The target is a DUF1330 domain-containing protein from Spirochaetia.

Target sequence: MAVEDLVGLCVTDEALYTKYREGMMPLLEKAGGYFRYDAKIQTELKSPVSHSINRIFIIGFPDQKSRDDFFSNPEYRAVRSEFFDKSVSAVSRLSQYKIEAAPGL

Starting minibinder sequence: DNGSIRELTIEEFADLAQENAEKLNLPIAVEYDGYRFEIYSFLSETKDGDITRWRFAVRPRKLTSPIWSDDSLVLQVDSNGEADWYYEF

Backbone model:
């Protein structure tokens, strides 16, 4: 079963965050990962957290092992450390769920 | 009180995870890689050949503020007794 995470971010440096996405995308693709949804939030009407969420996405993987291997991969950690850590001030996992057979996203 | 969290070695924690990771009485504190991790939730169990890996959500130290903001820090232990930590997202 595929595993998907709904994640909200407070992005503080959009140019640097874009470099993170560029660096991580090849690694994500090698892991069989994908974005189901990705959006910038202009206005929040309700939030469970005190910090702003200005980026929201759904990131998915074909199984739990592929997901866990991606985030633990030293190459991903290097990209995250160089770009994400300096461009994002807060991370909120809003939901995680499993789905059956969602090929062809 | 703040001093009542059960403290284990990383090796003792890995042994407990191998017995029954999903039903551990959390929180548990461990020292690993120069940090004190407070383990507060089980995340996953995965297999890679003969190796099983267990992942847990952690805090690197007790926060002084009750503000909920960051749940991306993970401690991983495996069936060989090896450990690692990393951020997700």
């Amino acid at each position: 079963m595929a595993v998907e995470d709904l994640v909200g971010l407070c992005v503080t440096d959009e140019a640097l965050y874009t470099k993170y996405r560029e660096g991580m995308m090849p690694l994500l693709e090698k892991a069989g990962g994908y974005f189901r949804y990705d959006a910038k939030i202009q206005t929040e009407l309700k939030s469970p957290v005190s910090h702003s969420i200005n980026r929201i996405f759904i990131i998915g993987f074909p199984d739990q092992k592929s997901r866990d291997d991606f985030f633990s991969n030293p190459e991903y950690r290097a990209v995250r450390s160089e770009f994400f850590d300096k461009s994002v001030s807060a991370v909120s996992r809003l939901s995680q769920y499993k789905i059956e057979a969602a090929p062809g996203l | 009180d703040n001093g009542s969290i059960r403290e284990l070695t990383i090796e003792e924690f890995a042994d407990l995870a191998q017995e029954n990771a999903e039903k551990l009485n959390l929180p548990i504190a461990v020292e690993y890689d120069g940090y004190r991790f407070e383990i507060y939730s089980f995340l996953s169990e995965t297999k890679d050949g003969d190796i099983t890996r267990w992942r847990f959500a952690v805090r690197p130290r007790k926060l002084t503020s009750p503000i909920w903001s960051d749940d991306s820090l993970v401690l991983q232990v495996d069936s060989n007794g090896e450990a690692d930590w990393y951020y997700e997202f």

All structures and binding outcomes here are computational predictions, and none has been measured.

## Step 1: Y87V

What happens when Y87V puts a smaller side chain on the binder's fifth strand? The mutation is predicted to be harmless, but brings no gain, so the starting design remains the incumbent, the best so far. Valine rests against target R80 as tyrosine does, suggesting that the ring is dispensable. The binder shifts: its I67 meets target D85 and S89, while its F89 trades target D5 and V91 for F57.

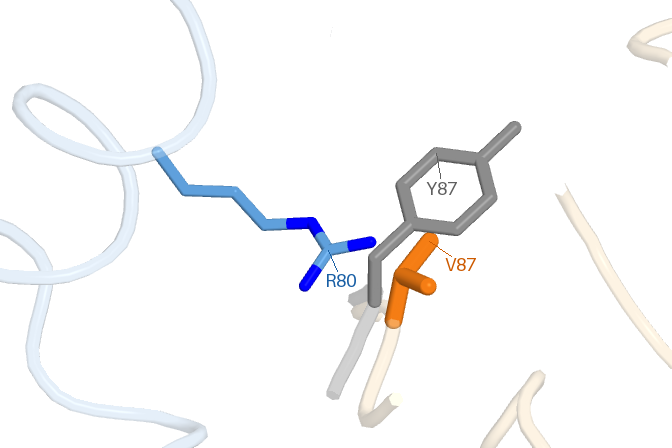
Y87V is shown beside target R80, with the old side chain gray, the new one orange and the target blue. Each close-up shows one of several predicted models, with close polar atoms joined by dashes; the text follows the consensus of the predictions, so the two can differ.

## Step 2: Y86V

How does the same swap fare next door, as Y86V? It is expected to hurt badly and is discarded. The tyrosine lies against target F71, S72 and R77, and with valine the binder cannot be placed reliably. A short, branched side chain may be a poor fit for this helical surface.

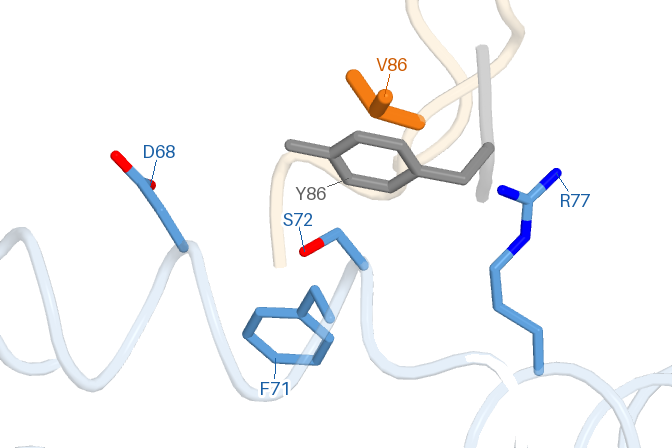
Y86V is shown with target D68, F71, S72 and R77.

## Step 3: F89V

What does F89V do at the binder's tail? It is predicted to be very harmful, and the incumbent stands. The phenylalanine reaches target D5 and the hydrophobic cluster of V7, I59, F71 and V91, whereas the variant has no convincing bound arrangement. Valine is also hydrophobic, but is probably too small to span the cluster.

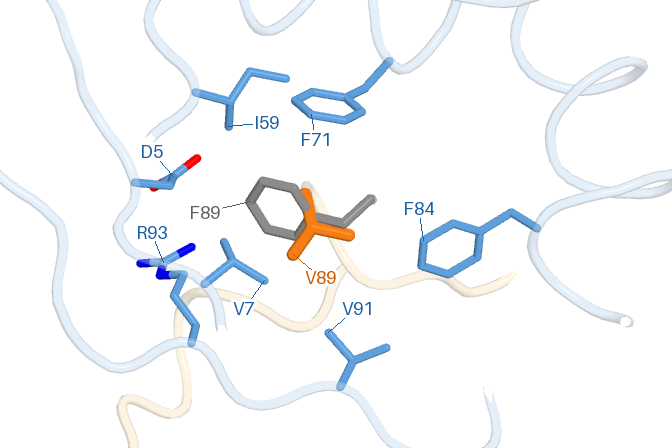
F89V appears among target residues including V7, I59, F71 and V91.

## Step 4: R55S

And R55S, on the binder's third strand? This mutation is expected to hurt severely, so arginine stays. It lies against target D68 and forms a salt bridge with it, while the serine variant yields no dependable complex. Serine has neither the reach nor the positive charge for that pairing, which likely explains the loss.

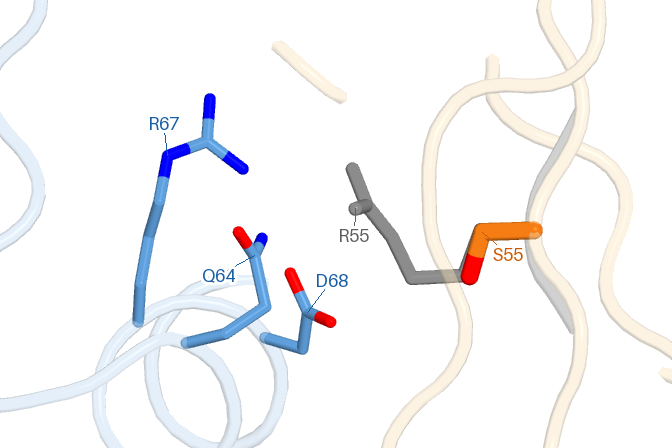
R55S is laid onto the earlier design's pose, beside target Q64, R67 and D68.

## Step 5: D70H/Y86G

What comes of pairing a loop mutation with a strand mutation in D70H/Y86G? Together they are predicted to be harmless, though they do not displace the incumbent. Binder D70 only grazes target V91, and histidine makes no lasting contact. Glycine loses the tyrosine's packing and merely brushes target F71 and S72.

The binder also moves. Its Y87 now meets target F71 and forms a hydrogen bond between their backbones, and its W85 settles against target R77. Meanwhile, binder S44 and T46 leave target Q64, and S44 loses its hydrogen bond to target D68. Flexible glycine may permit a compensating fit that valine does not, but its effect cannot be separated from that of D70H.

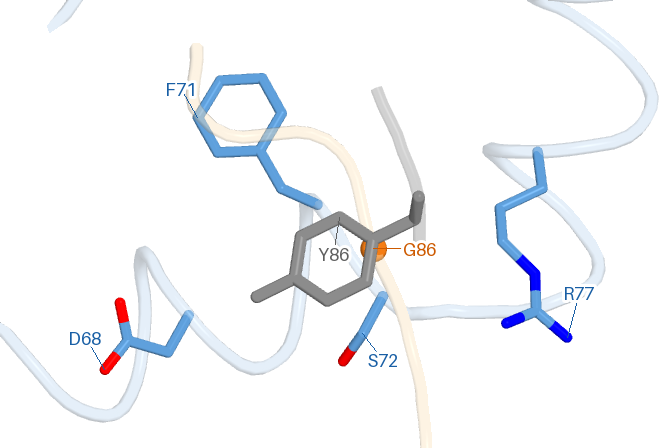
Y86G is shown with target D68, F71, S72 and R77.

## Step 6: P60F

Does P60F, on the third strand, make a difference? It is expected to help, and this design becomes the incumbent. Neither proline nor phenylalanine holds a contact with the target, although binder D70 now rests against target A90. Removing proline's backbone constraint might let the strand and nearby loop settle differently, an indirect effect that the contacts cannot establish.

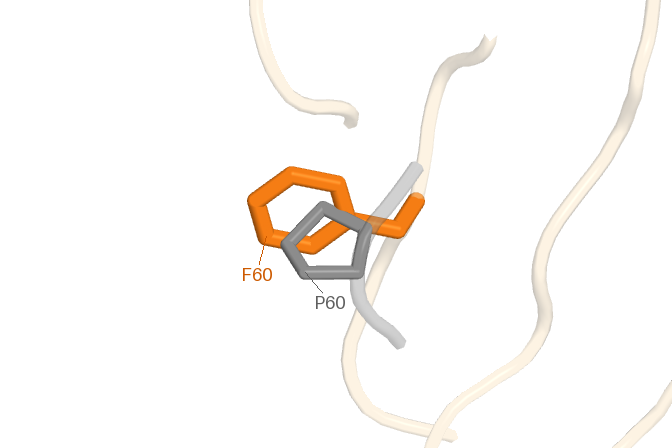
P60F is shown with the old binder laid onto the new pose and no target residue near enough to draw.

## Step 7: A57S/Y86F

How does the binder respond to A57S/Y86F, which adds one hydroxyl and removes another? The pair is predicted to be harmful and is dropped. On the third strand, alanine's faint contact with target R93 disappears with serine. Phenylalanine keeps the tyrosine's target partners, F71, S72 and R77. These small contact changes do not reveal which mutation is responsible.

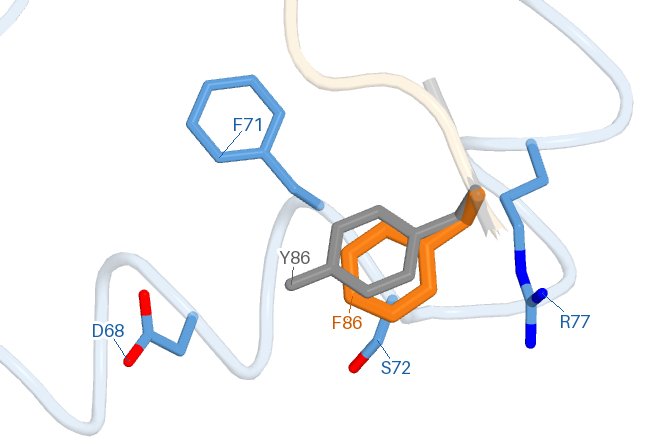
Y86F is shown with target D68, F71, S72 and R77.

## Step 8: E88W

What if E88W puts an aromatic ring near the end of the fifth strand? That is expected to hurt greatly, so glutamate is retained. Although close to the like charge of target D68, it forms salt bridges with target R67 and R93, touches F71 and makes a backbone hydrogen bond to R80. With tryptophan, no trustworthy placement emerges. Lost charge pairing and added bulk are both plausible causes.

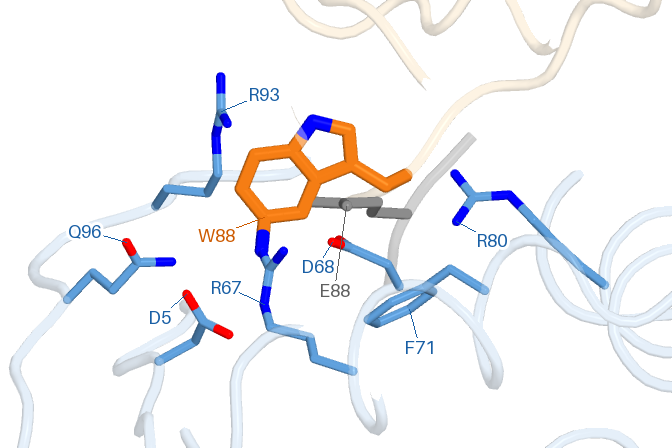
E88W appears among target residues including R67, D68, F71, R80 and R93.

## Step 9: F89V

How does F89V fare in a binder carrying P60F? It is again predicted to be very harmful and is rejected. Here the phenylalanine contacts target F57 and R93 as well as D5, V7, I59, F71 and V91, and valine leaves the docking uncertain. The repeat strengthens the inference that this patch needs a large hydrophobic side chain.

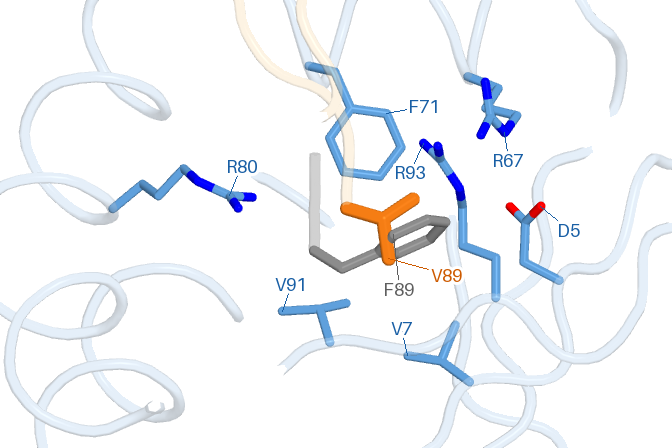
F89V is shown with target residues including V7, F71, V91 and R93.

## Step 10: E7K/N25D

What follows when E7K/N25D changes charges in the binder's loops? The pair is predicted to be helpful and joins P60F in the incumbent. Neither position keeps a contact with the target before or after, so the interface offers no explanation. An effect on the binder's own fold or charge distribution is possible, and neither mutation can be credited alone.

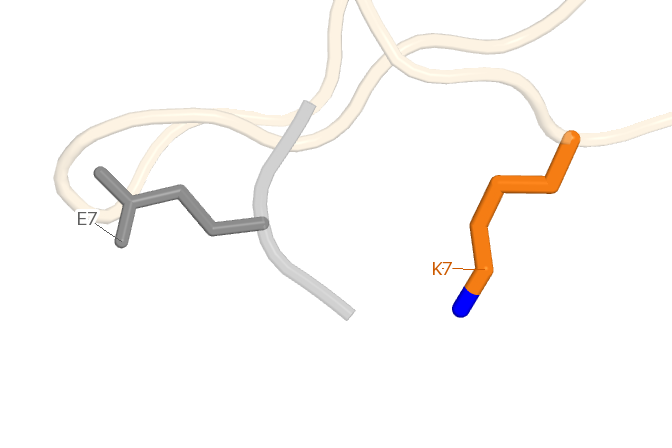
E7K is shown with the old binder laid onto the new pose and no target residue within drawing range.

## Step 11: W85E

What is the effect of W85E on the fifth strand? It is expected to hurt a great deal, and tryptophan stays. In the incumbent, W85 only skims target R77, yet the glutamate variant has no credible docked position. So light a contact does not account for the loss. Perhaps the ring supports the binder's own structure, holding this strand in place.

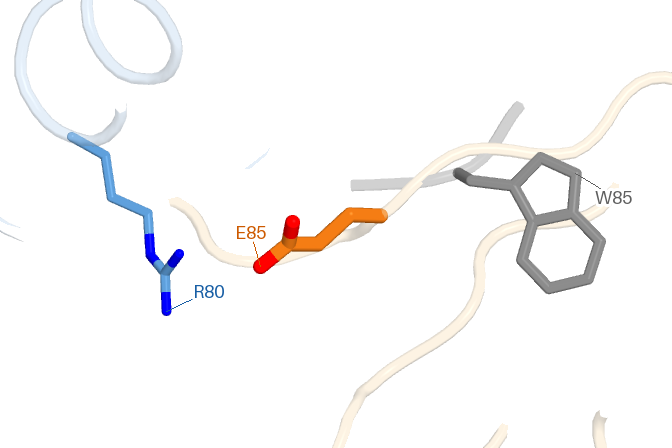
W85E is laid onto the earlier design's pose, near target R80.

## Step 12: D25G/D71E

Where do the loop mutations D25G/D71E lead? They are predicted to be harmful and are not kept. Binder position 25 has no stable target contact either way. Glutamate at binder position 71 preserves aspartate's interactions: packing against target S92 and R93, and hydrogen bonds to V91 and R93. The contacts leave the decline unexplained, though either mutation could add unfavorable flexibility.

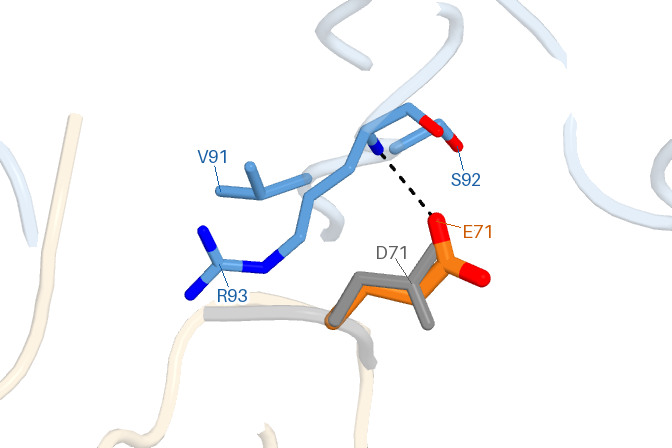
D71E is shown with target V91, S92 and R93.

## Step 13: W85E/E88W

What if tryptophan and glutamate trade places through W85E/E88W? The exchange is expected to hurt severely, leaving the incumbent unchanged. Binder W85 lightly touches target R77 and binder E88 bridges target R67 and R93, but the swapped version cannot be docked with confidence. The strand's composition and net charge are preserved, which suggests that the location of each side chain matters.

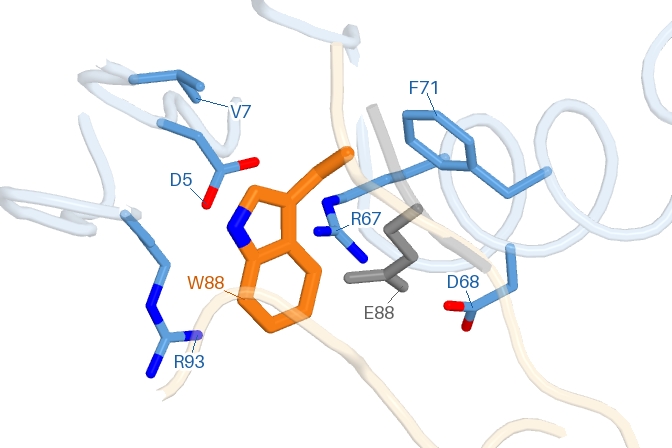
E88W appears with target D5, V7, R67, D68, F71 and R93.

## Step 14: Y87P

How does the fifth strand take Y87P? The mutation is predicted to be highly harmful and is set aside. Proline still meets target R80, as tyrosine does, but binder D70 and D71 lose their hydrogen bonds to target V91, and D70 also loses its packing there. Since valine is tolerated at this position, the likely problem is proline's backbone: it is constrained and lacks an amide hydrogen, so it may distort the strand and disturb the loop.

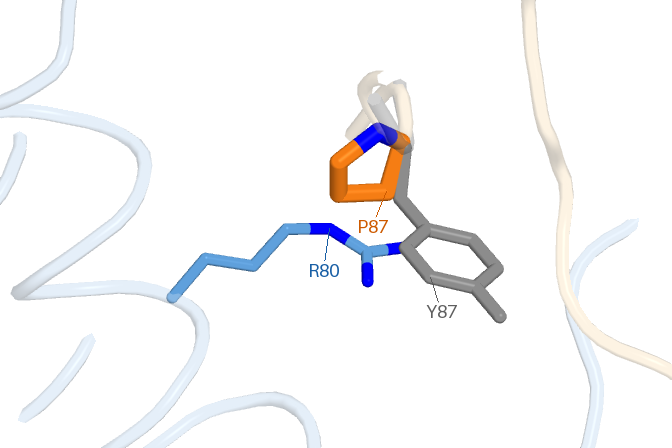
Y87P is shown beside target R80.

## Step 15: D71Q/Y86H

What does D71Q/Y86H do across the loop and fifth strand? It is expected to hurt badly and is not carried forward. In the incumbent, binder D71 lies along target V91, S92 and R93, and binder Y86 covers target F71, S72 and R77. The variant gives no reliable complex to compare. Glutamine removes a charge and histidine offers a smaller, more polar ring, so either or both could be responsible.

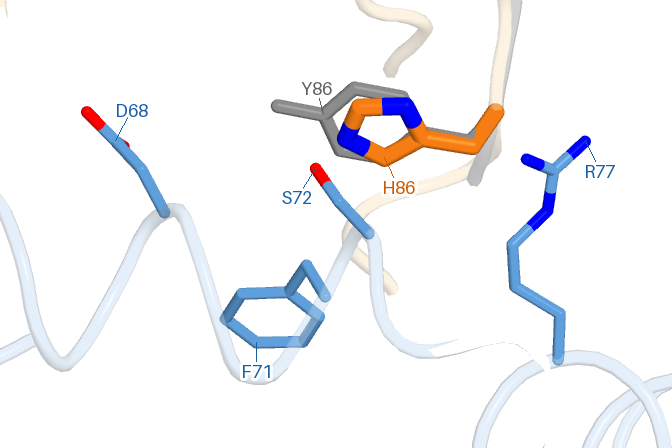
Y86H is shown with target D68, F71, S72 and R77.

## Step 16: D70N

What happens when D70N turns a loop acid into a neutral amide? It is predicted to be helpful and enters the incumbent. Aspartate touches target A90 and V91 and hydrogen bonds to the V91 backbone. Asparagine stays against A90 and bonds to V91 backbone to backbone.

The neighboring contacts rearrange. Binder D71 gives up backbone hydrogen bonds to target V91 and R93 and its packing against S92, but gains a salt bridge with target R80. Binder S72 gains a hydrogen bond to target R80 and a backbone hydrogen bond to R93. The benefit plausibly comes from this resettling of the whole loop.

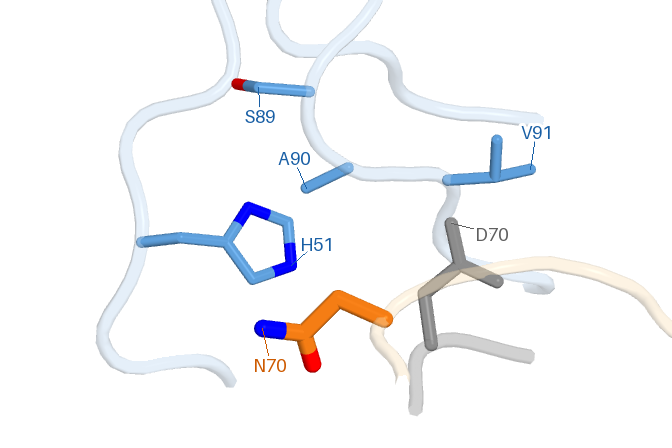
D70N is shown with target H51, S89, A90 and V91.

## What the predictions favor

The best design overall carries E7K/N25D/P60F/D70N, which together are expected to help greatly relative to the start.

Final sequence: DNGSIRKLTIEEFADLAQENAEKLDLPIAVEYDGYRFEIYSFLSETKDGDITRWRFAVRFRKLTSPIWSNDSLVLQVDSNGEADWYYEF

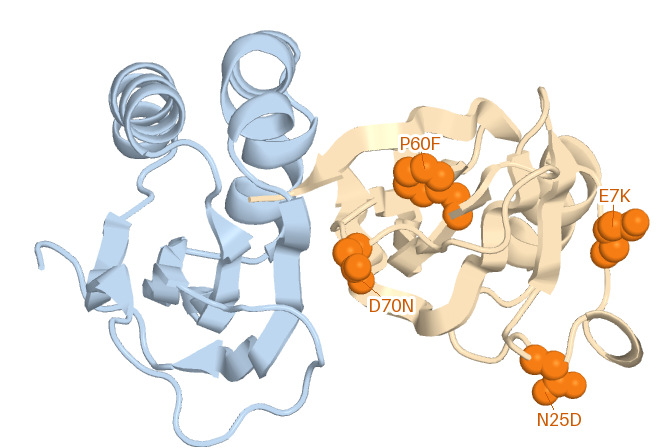
The whole final complex is shown with the target pale blue, the binder pale orange and the side chains that differ from the start as orange spheres.

The predictions favor a binder anchored by its fifth strand and tail. That means a large hydrophobic residue, F89, against target V7, I59, F71 and V91, and an acid, E88, paired with target R67 and R93. Binder Y86 suits the surface at target F71, S72 and R77, although glycine is tolerated alongside D70H in a shifted pose. Binder W85 is worth keeping despite its modest contact, while position 87 accepts tyrosine or valine.

Elsewhere, the favored design keeps a long, positive R55 opposite target D68. Its loop places neutral N70 along target A90 and V91, with binder D71 and S72 engaging target R80. Binder D84 pairs with target R77, and binder S44, T46 and D48 line the target helix around Q64 and K65, though no step tests these positions.

The predictions disfavor valine at binder position 86 or 89, serine at 55, glutamate at 85, tryptophan at 88 and proline at 87. The modelled gains come from leaving those residues intact while adjusting the contact loop and positions away from the interface.